# Designing a minibinder against glucose-inhibited division protein B

The surface that the binder covers is a set of largely hydrophobic strands, flanked by helices and lysine-rich loops. It belongs to glucose-inhibited division protein B from Mycoplasmopsis felis, and the sequence used may be one domain of that protein. Nothing here is measured in a lab: structures and outcomes alike come from computer prediction.

Target sequence: MNKNQKVVYELCLKNNWNYEKLEKYVELIEEKNKVMNLTGFSGDKLWGDRILESLNFMKTIINDQNHIKFLDIGSGVGFPSLPYFIANPNFELDIFEPLQKRVNFLNLVKETLNLKILISIKKEWKKKKTKIFMI

Starting binder, 68 residues: MIINIKGKEYDINDKEDLEKLKEIFKKQGKYNKLKVLDEDGKILGVIVFPYETFYKNPQALSLVKLKN

Folding the sequences together gives this model.
Amino acid sequence: MNKNQKVVYELCLKNNWNYEKLEKYVELIEEKNKVMNLTGFSGDKLWGDRILESLNFMKTIINDQNHIKFLDIGSGVGFPSLPYFIANPNFELDIFEPLQKRVNFLNLVKETLNLKILISIKKEWKKKKTKIFMI
Amino acid sequence: MIINIKGKEYDINDKEDLEKLKEIFKKQGKYNKLKVLDEDGKILGVIVFPYETFYKNPQALSLVKLKN
Repeated sequence: MNKNQKVVYELCLKNNWNYEKLEKYVELIEEKNKVMNLTGFSGDKLWGDRILESLNFMKTIINDQNHIKFLDIGSGVGFPSLPYFIANPNFELDIFEPLQKRVNFLNLVKETLNLKILISIKKEWKKKKTKIFMI
Repeated sequence: MIINIKGKEYDINDKEDLEKLKEIFKKQGKYNKLKVLDEDGKILGVIVFPYETFYKNPQALSLVKLKN
């Protein structure tokens, strides 16, 4: 087991997160990347620079927030939101991705792992006026 | 789209503001986060996105149709 993969495994054990589904997700990325050029990362760099980094990013937001909906925009193969959702699907997640190739991959992940998420090319919010703040 | 950062408003359609946003979001890291409030201050959701997506196509955020 590579260095960053072991860190992710132990993080999953500590938090009772689904490491097995994360491992399958990484397998899908690496398998499809051979023919679709989805990402420039593979092996332990994928585990560290994408998986672990995404988990750490999402963990700080979800643990400190009221129960709210997340919208991931332009995630490509699912970063930053999907690793955390796969490991611990205790929030609502919609993914907006404008590229059909990326949507096709995300739907493969959704179906293979039986994820309850909405994936779309286009997203509309409700009619109410909104204000947007950096956290 | 108007983004509020530390009490200042930045317009993604303004070229000078866009360059400032690129620097601010770069400093936040590989991934960025925005909270979306309604006019009453209620949290509607959180937008997350890779910095690279924003840098290459800032208008990807505008495809989320938000009413002002």

Each variant is made from the running best, initially the starting binder, and compared with it. Mutated residues always belong to the binder, and the residues they contact belong to the target.

## The tail and the central strands

Lys67, in the binder's tail, rests against target Lys127. Is Lys67Arg predicted to raise, lower or preserve binding?

Result: It preserves it, and Lys67 stays. Arginine forms a salt bridge with target Asp94, hydrogen-bonds to the Lys69 backbone and touches Leu118 and Lys126. Such contacts may be worth little on a mobile tail.

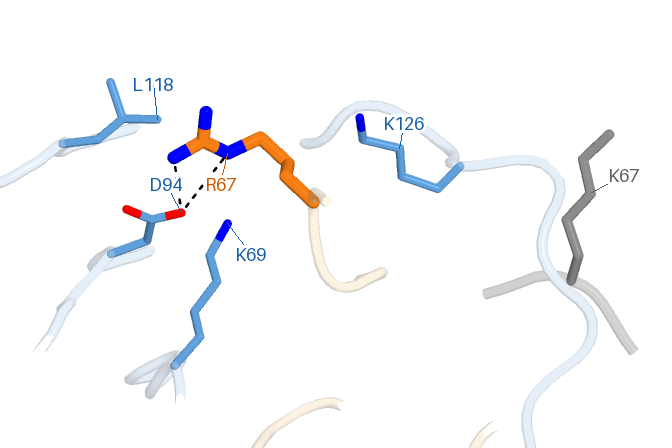
Lys67Arg with target Lys69, Asp94, Leu118 and Lys126, the old binder overlaid on the new pose; in all close-ups the old side chain is gray, the new one orange and target residues blue. Each close-up shows one of several predicted models, with close polar atoms joined by dashes; a bond that most other predictions lack is treated as absent in the text.

Strand residue Leu34 lies against target Ile132, Phe133 and Met134, loop residue Asp38 grazes Lys129, and strand residue Ile47 contacts Leu71 and Ile73. Does Leu34Phe/Asp38Leu/Ile47Thr enhance predicted affinity over the running best?

Result: No, it is greatly diminished, and the variant is dropped. No reliable pose emerges. Crowding at 34 or lost hydrophobic surface at 47 could be responsible, but the mutations cannot be separated.

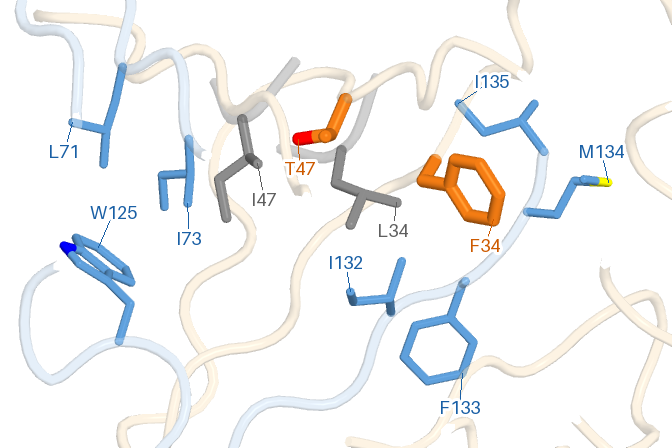
Leu34Phe and Ile47Thr with target Leu71, Ile73, Trp125 and Ile132 to Ile135.

## Beside the target's helix

Tyr31, on a binder strand, sits against target Glu53, Phe57, Phe79 and Pro80. Does Tyr31Phe leave predicted binding unchanged?

Result: Yes, essentially unchanged, so Tyr31 stays. Phenylalanine keeps those partners and adds Ser54, suggesting that the hydroxyl is dispensable.

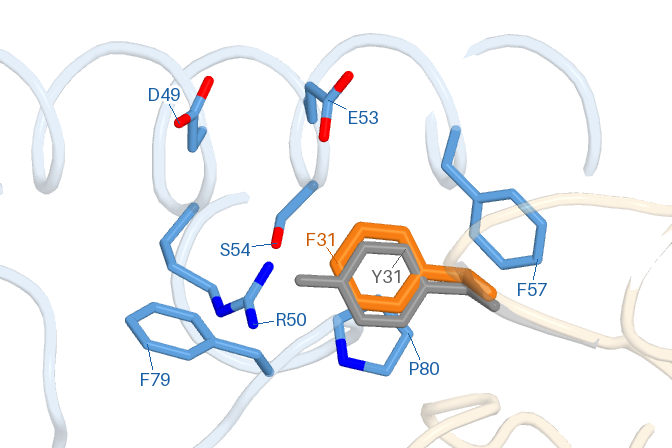
Tyr31Phe with target Glu53, Ser54, Phe57, Phe79 and Pro80.

## Around the rim

Back at the tail, Lys67 leans on target Lys127. Would Lys67Gln be expected to bind more weakly or more strongly?

Result: Probably neither, and it is not kept. Glutamine lies against target Glu124 instead, so a positive charge seems unnecessary here.

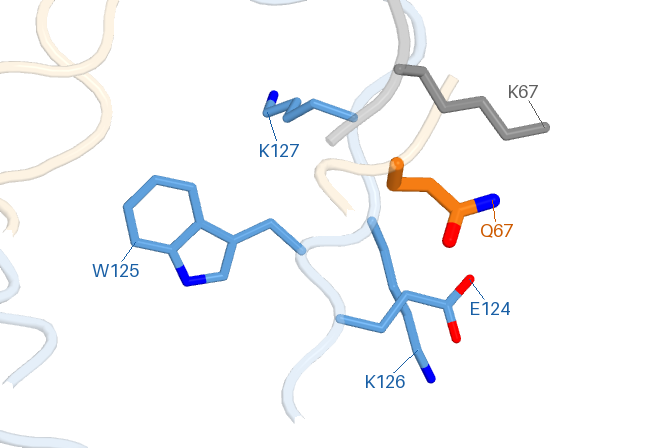
Lys67Gln with target Glu124 to Lys127, the old binder overlaid on the new pose.

Loop residue Lys30 forms a salt bridge with target Glu53 but lies near the like charge of Arg50. Is it true or false that Lys30Gln weakens predicted binding?

Result: False; it barely shifts, and Lys30 stays. Glutamine hydrogen-bonds to both target residues. Losing an attraction and a repulsion together may even out.

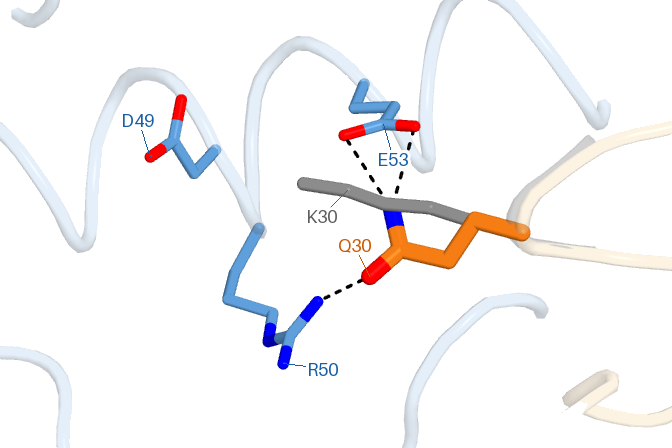
Lys30Gln with target Asp49, Arg50 and Glu53.

Ile3, on the binder's first strand, only brushes target Ile132 and Met134. After Ile3Trp, does predicted binding go down?

Result: No, it stays level, and Ile3 remains. Tryptophan settles against Ile132, but binder Asn4 loses hydrogen bonds to the backbone of Ile132 and Met134, perhaps cancelling any gain.

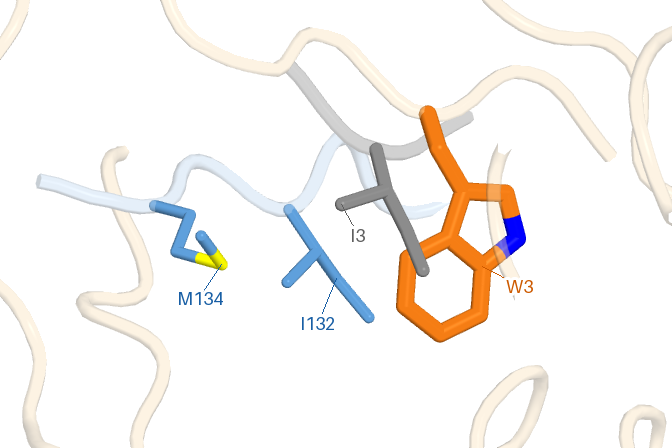
Ile3Trp with target Ile132 and Met134.

## Across the target's sheet

Ala60, in a binder helix, scarcely reaches target Ile73. Is Ala60Leu predicted to raise, lower or preserve binding?

Result: It raises it, and the variant becomes the running best. Leucine extends to target Phe96 and Pro98, probably covering a hydrophobic patch that alanine is too short to reach.

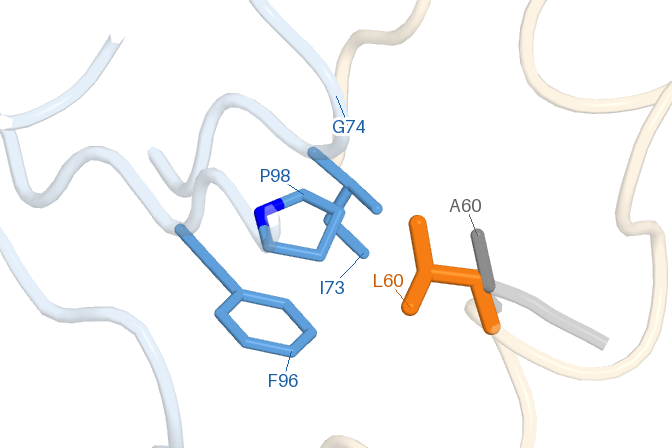
Ala60Leu with target Ile73, Gly74, Phe96 and Pro98.

Strand residue Gly45 makes only glancing contact with target Ile68 and Lys69. Does Gly45Met enhance predicted affinity over the running best?

Result: Yes, it is enhanced, and Met45 joins Leu60 in the running best. Methionine lies against target Lys69 and Leu71. It likely fills empty space, and replacing flexible glycine may also steady the strand.

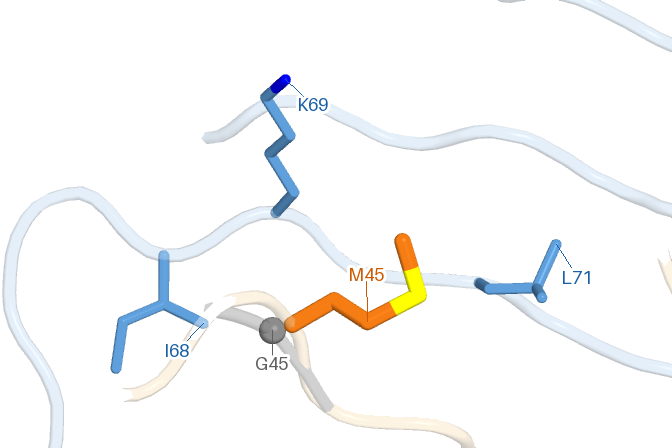
Gly45Met with target Ile68, Lys69 and Leu71.

## The aromatic cluster and the target's last strand

In this running best, Tyr31 still meets target Glu53, Phe57, Phe79 and Pro80. Does Tyr31Phe leave predicted binding unchanged here?

Result: Yes, about the same, so Tyr31 stays. The ring again keeps its partners and adds Ser54, and the hydroxyl again seems to matter little.

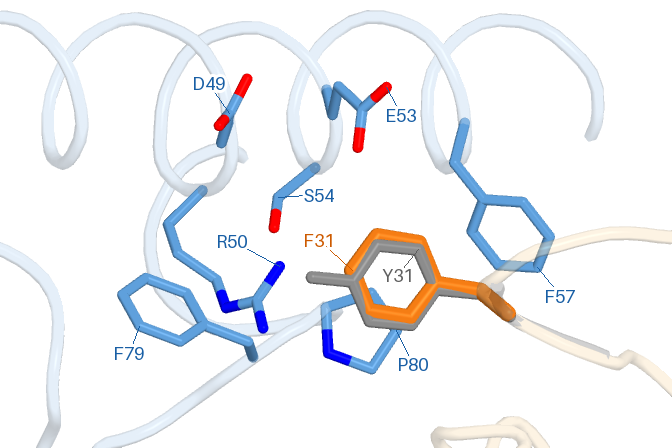
Tyr31Phe with target Glu53, Ser54, Phe57, Phe79 and Pro80.

Along the same strand, Asn32 grazes target Phe57 and Leu34 contacts Ile132, Phe133 and Met134. Lys35 pairs its backbone with Phe133 and rests on Phe133 and Ile135. Would Asn32Arg/Leu34Tyr/Lys35Ala be expected to bind more weakly or more strongly?

Result: Much more weakly, most likely, and it is discarded. The complex has no trustworthy pose. Both variants with a ring at 34 fare this way, hinting at limited room, though each carries other mutations.

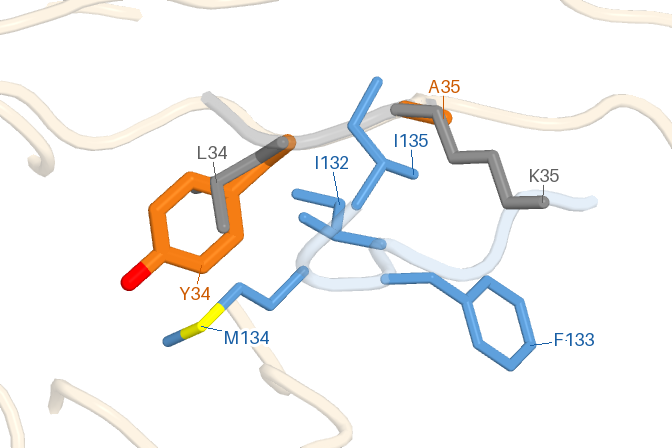
Leu34Tyr and Lys35Ala with target Ile132 to Ile135.

## The binder's tail and loop

In the running best, Lys67 is modelled in a salt bridge with target Asp94. Is it true or false that Lys67Ile weakens predicted binding?

Result: False; it hardly moves, and Lys67 stays. Isoleucine rests on target Glu124 and Trp125, so the salt bridge appears replaceable.

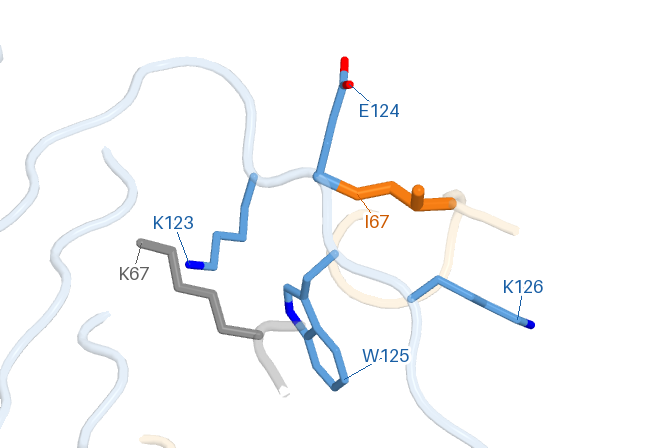
Lys67Ile with target Lys123 to Lys126, the old binder overlaid on the new pose.

Loop residue Glu39 just skims target Lys129. After Glu39Gln, does predicted binding go down?

Result: No, it holds level, and Glu39 remains. Glutamine has no stable target partner, and the original contact was probably too slight to miss.

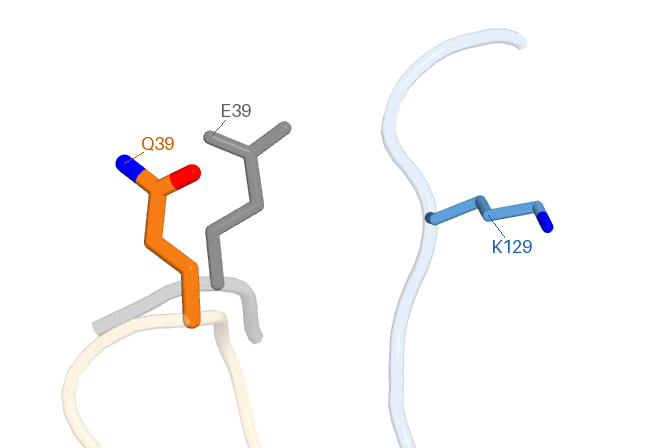
Glu39Gln with target Lys129.

## The aromatic cluster and the binder's helices

Tyr31 fits among target Glu53, Phe57, Phe79 and Pro80. Is Tyr31Ile predicted to raise, lower or preserve binding?

Result: It lowers it, and the variant is dropped. Isoleucine reaches Phe57 and Pro80 but misses Glu53 and Phe79. Since phenylalanine is tolerated, the site seems to need a ring's length and flat face.

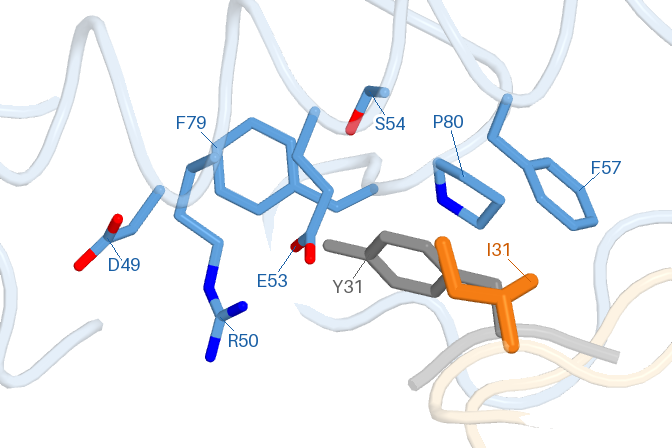
Tyr31Ile with target Glu53, Ser54, Phe57, Phe79 and Pro80.

Strand residue Val36 touches target Thr130 and Ile132. In the binder's helices, Thr53 contacts Gly74 and hydrogen-bonds to its backbone, while Leu63 skims Lys123 and Glu124. Does Val36Phe/Thr53Leu/Leu63Glu enhance predicted affinity over the running best?

Result: No, it is greatly diminished, and none is kept. Phe36 retains only Ile132, Leu53 gives up the hydrogen bond and lies against Ile73, and Glu63 hardly reaches Lys123. Binder Asn4 and Lys33 also lose hydrogen bonds to the target's final stretch. Disturbed strand pairing and the missing hydroxyl may both contribute.

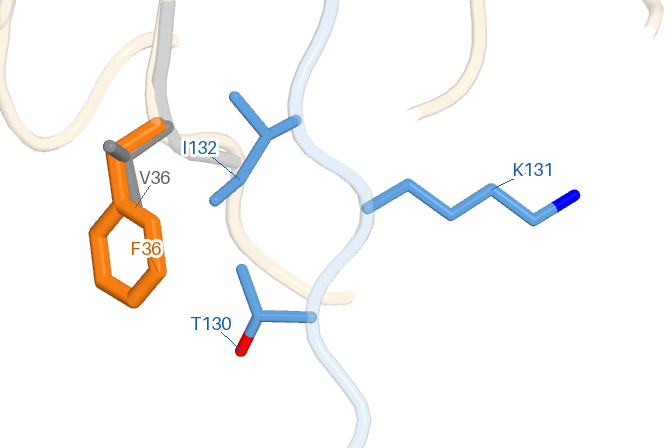
Val36Phe with target Thr130, Lys131 and Ile132.

Tyr31 sits among target Glu53, Phe57, Phe79 and Pro80, Thr53 hydrogen-bonds to Gly74, and Leu63 grazes Lys123 and Glu124. Does Tyr31Phe/Thr53Ser/Leu63Val leave predicted binding unchanged?

Result: No, it goes up, and all three mutations enter the running best. Phe31 adds Ser54, Ser53 keeps the bond to Gly74, and Val63 nestles against Ile73 and Phe96. Tyr31Phe alone is neutral, so valine's hydrophobic contacts are a plausible source of the gain, though no variant isolates them.

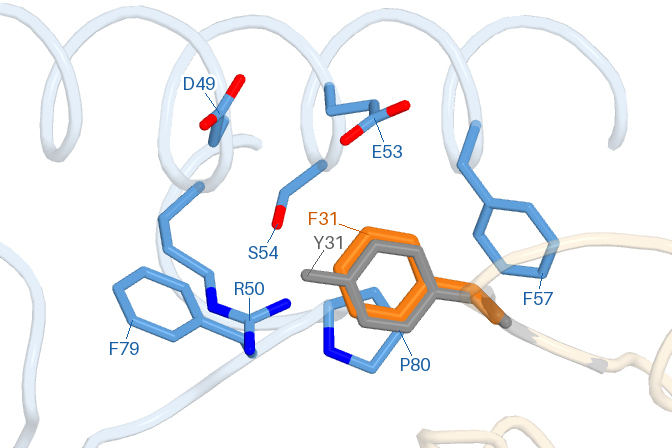
Tyr31Phe with target Glu53, Ser54, Phe57, Phe79 and Pro80.

## The sheet and its rim

Lys30 forms a salt bridge with target Glu53, Ile47 contacts Leu71 and Ile73, and Val63 touches Ile73 and Phe96. Would Lys30Arg/Ile47His/Val63Ile be expected to bind more weakly or more strongly?

Result: More weakly, most likely, and it is set aside. Arg30 bridges to both Asp49 and Glu53 but approaches positive Arg50. His47 puts a polar ring against Leu71 and Ile73, and Ile63 loses Ile73. Any of these could outweigh the added salt bridge.

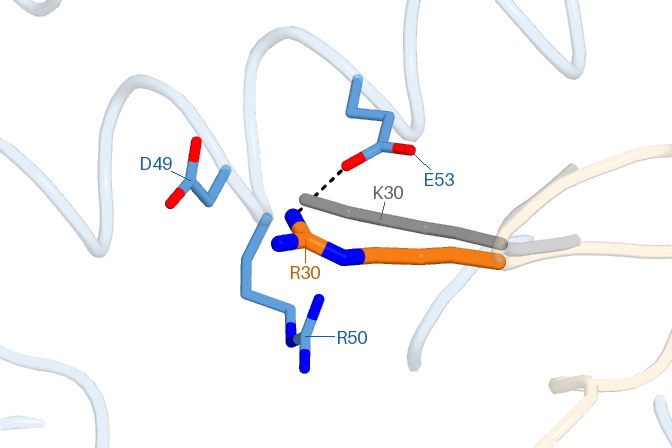
Lys30Arg with target Asp49, Arg50 and Glu53.

Lys67 now rests on target Lys126. Is it true or false that Lys67Phe weakens predicted binding?

Result: False; it is about level, and Lys67 stays. Phenylalanine only brushes target Lys128 and Thr130. Shifting partners and level outcomes suggest that this position has no fixed site.

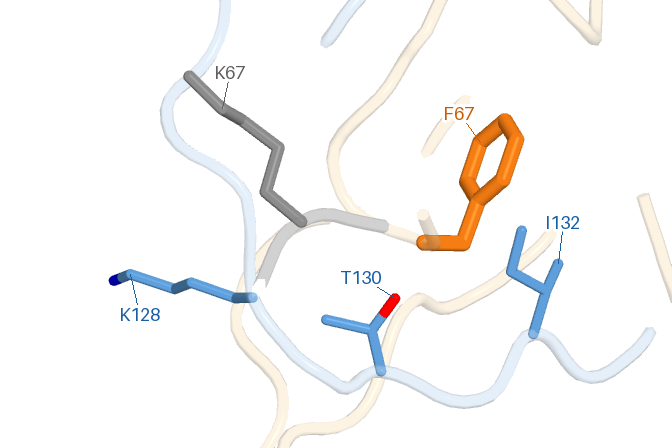
Lys67Phe with target Lys128, Thr130 and Ile132.

## What this target wants from a binder

The overall best carries Tyr31Phe/Gly45Met/Thr53Ser/Ala60Leu/Leu63Val. Its interface is modelled with confidence, and it is predicted to bind far better than the starting binder.

Final sequence: MIINIKGKEYDINDKEDLEKLKEIFKKQGKFNKLKVLDEDGKILMVIVFPYESFYKNPQLLSVVKLKN

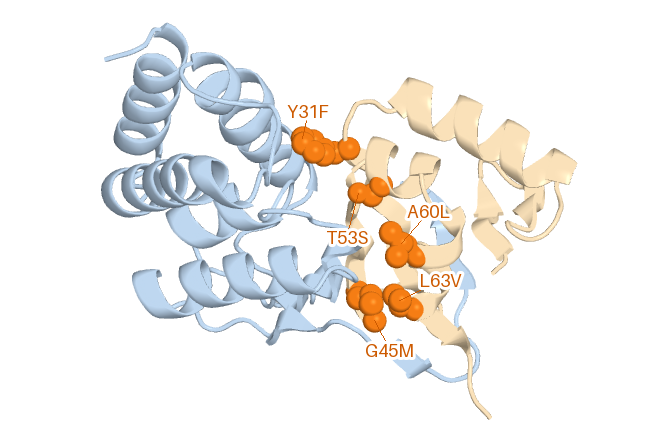
The whole final complex, with the target pale blue, the binder pale orange and side chains that differ from the start as orange spheres.

The predictions favor a binder built on strand pairing. Binder Asn4, Lys33, Lys35 and Leu37 pair with the target's backbone from Lys131 to Ile135, while Val46 and Val48 pair with Lys69, Leu71 and Ile73.

On that framework, they favor an aromatic ring at binder position 31, against target Phe57, Phe79 and Pro80. They also favor hydrophobic side chains that reach open surface: methionine at 45 by target Leu71, and leucine at 60 by Pro98. Valine at 63 and a small hydroxyl side chain at 53 look suitable, although that evidence comes from combined mutations.

Binder position 67 tolerates varied chemistry, and the single mutations at 3, 30 and 39 make little predicted difference. Avoid trading the ring at 31 for isoleucine. More tentatively, since they appear only in combinations, avoid rings at 34 and 36, polar residues at 47, leucine at 53 and glutamate at 63.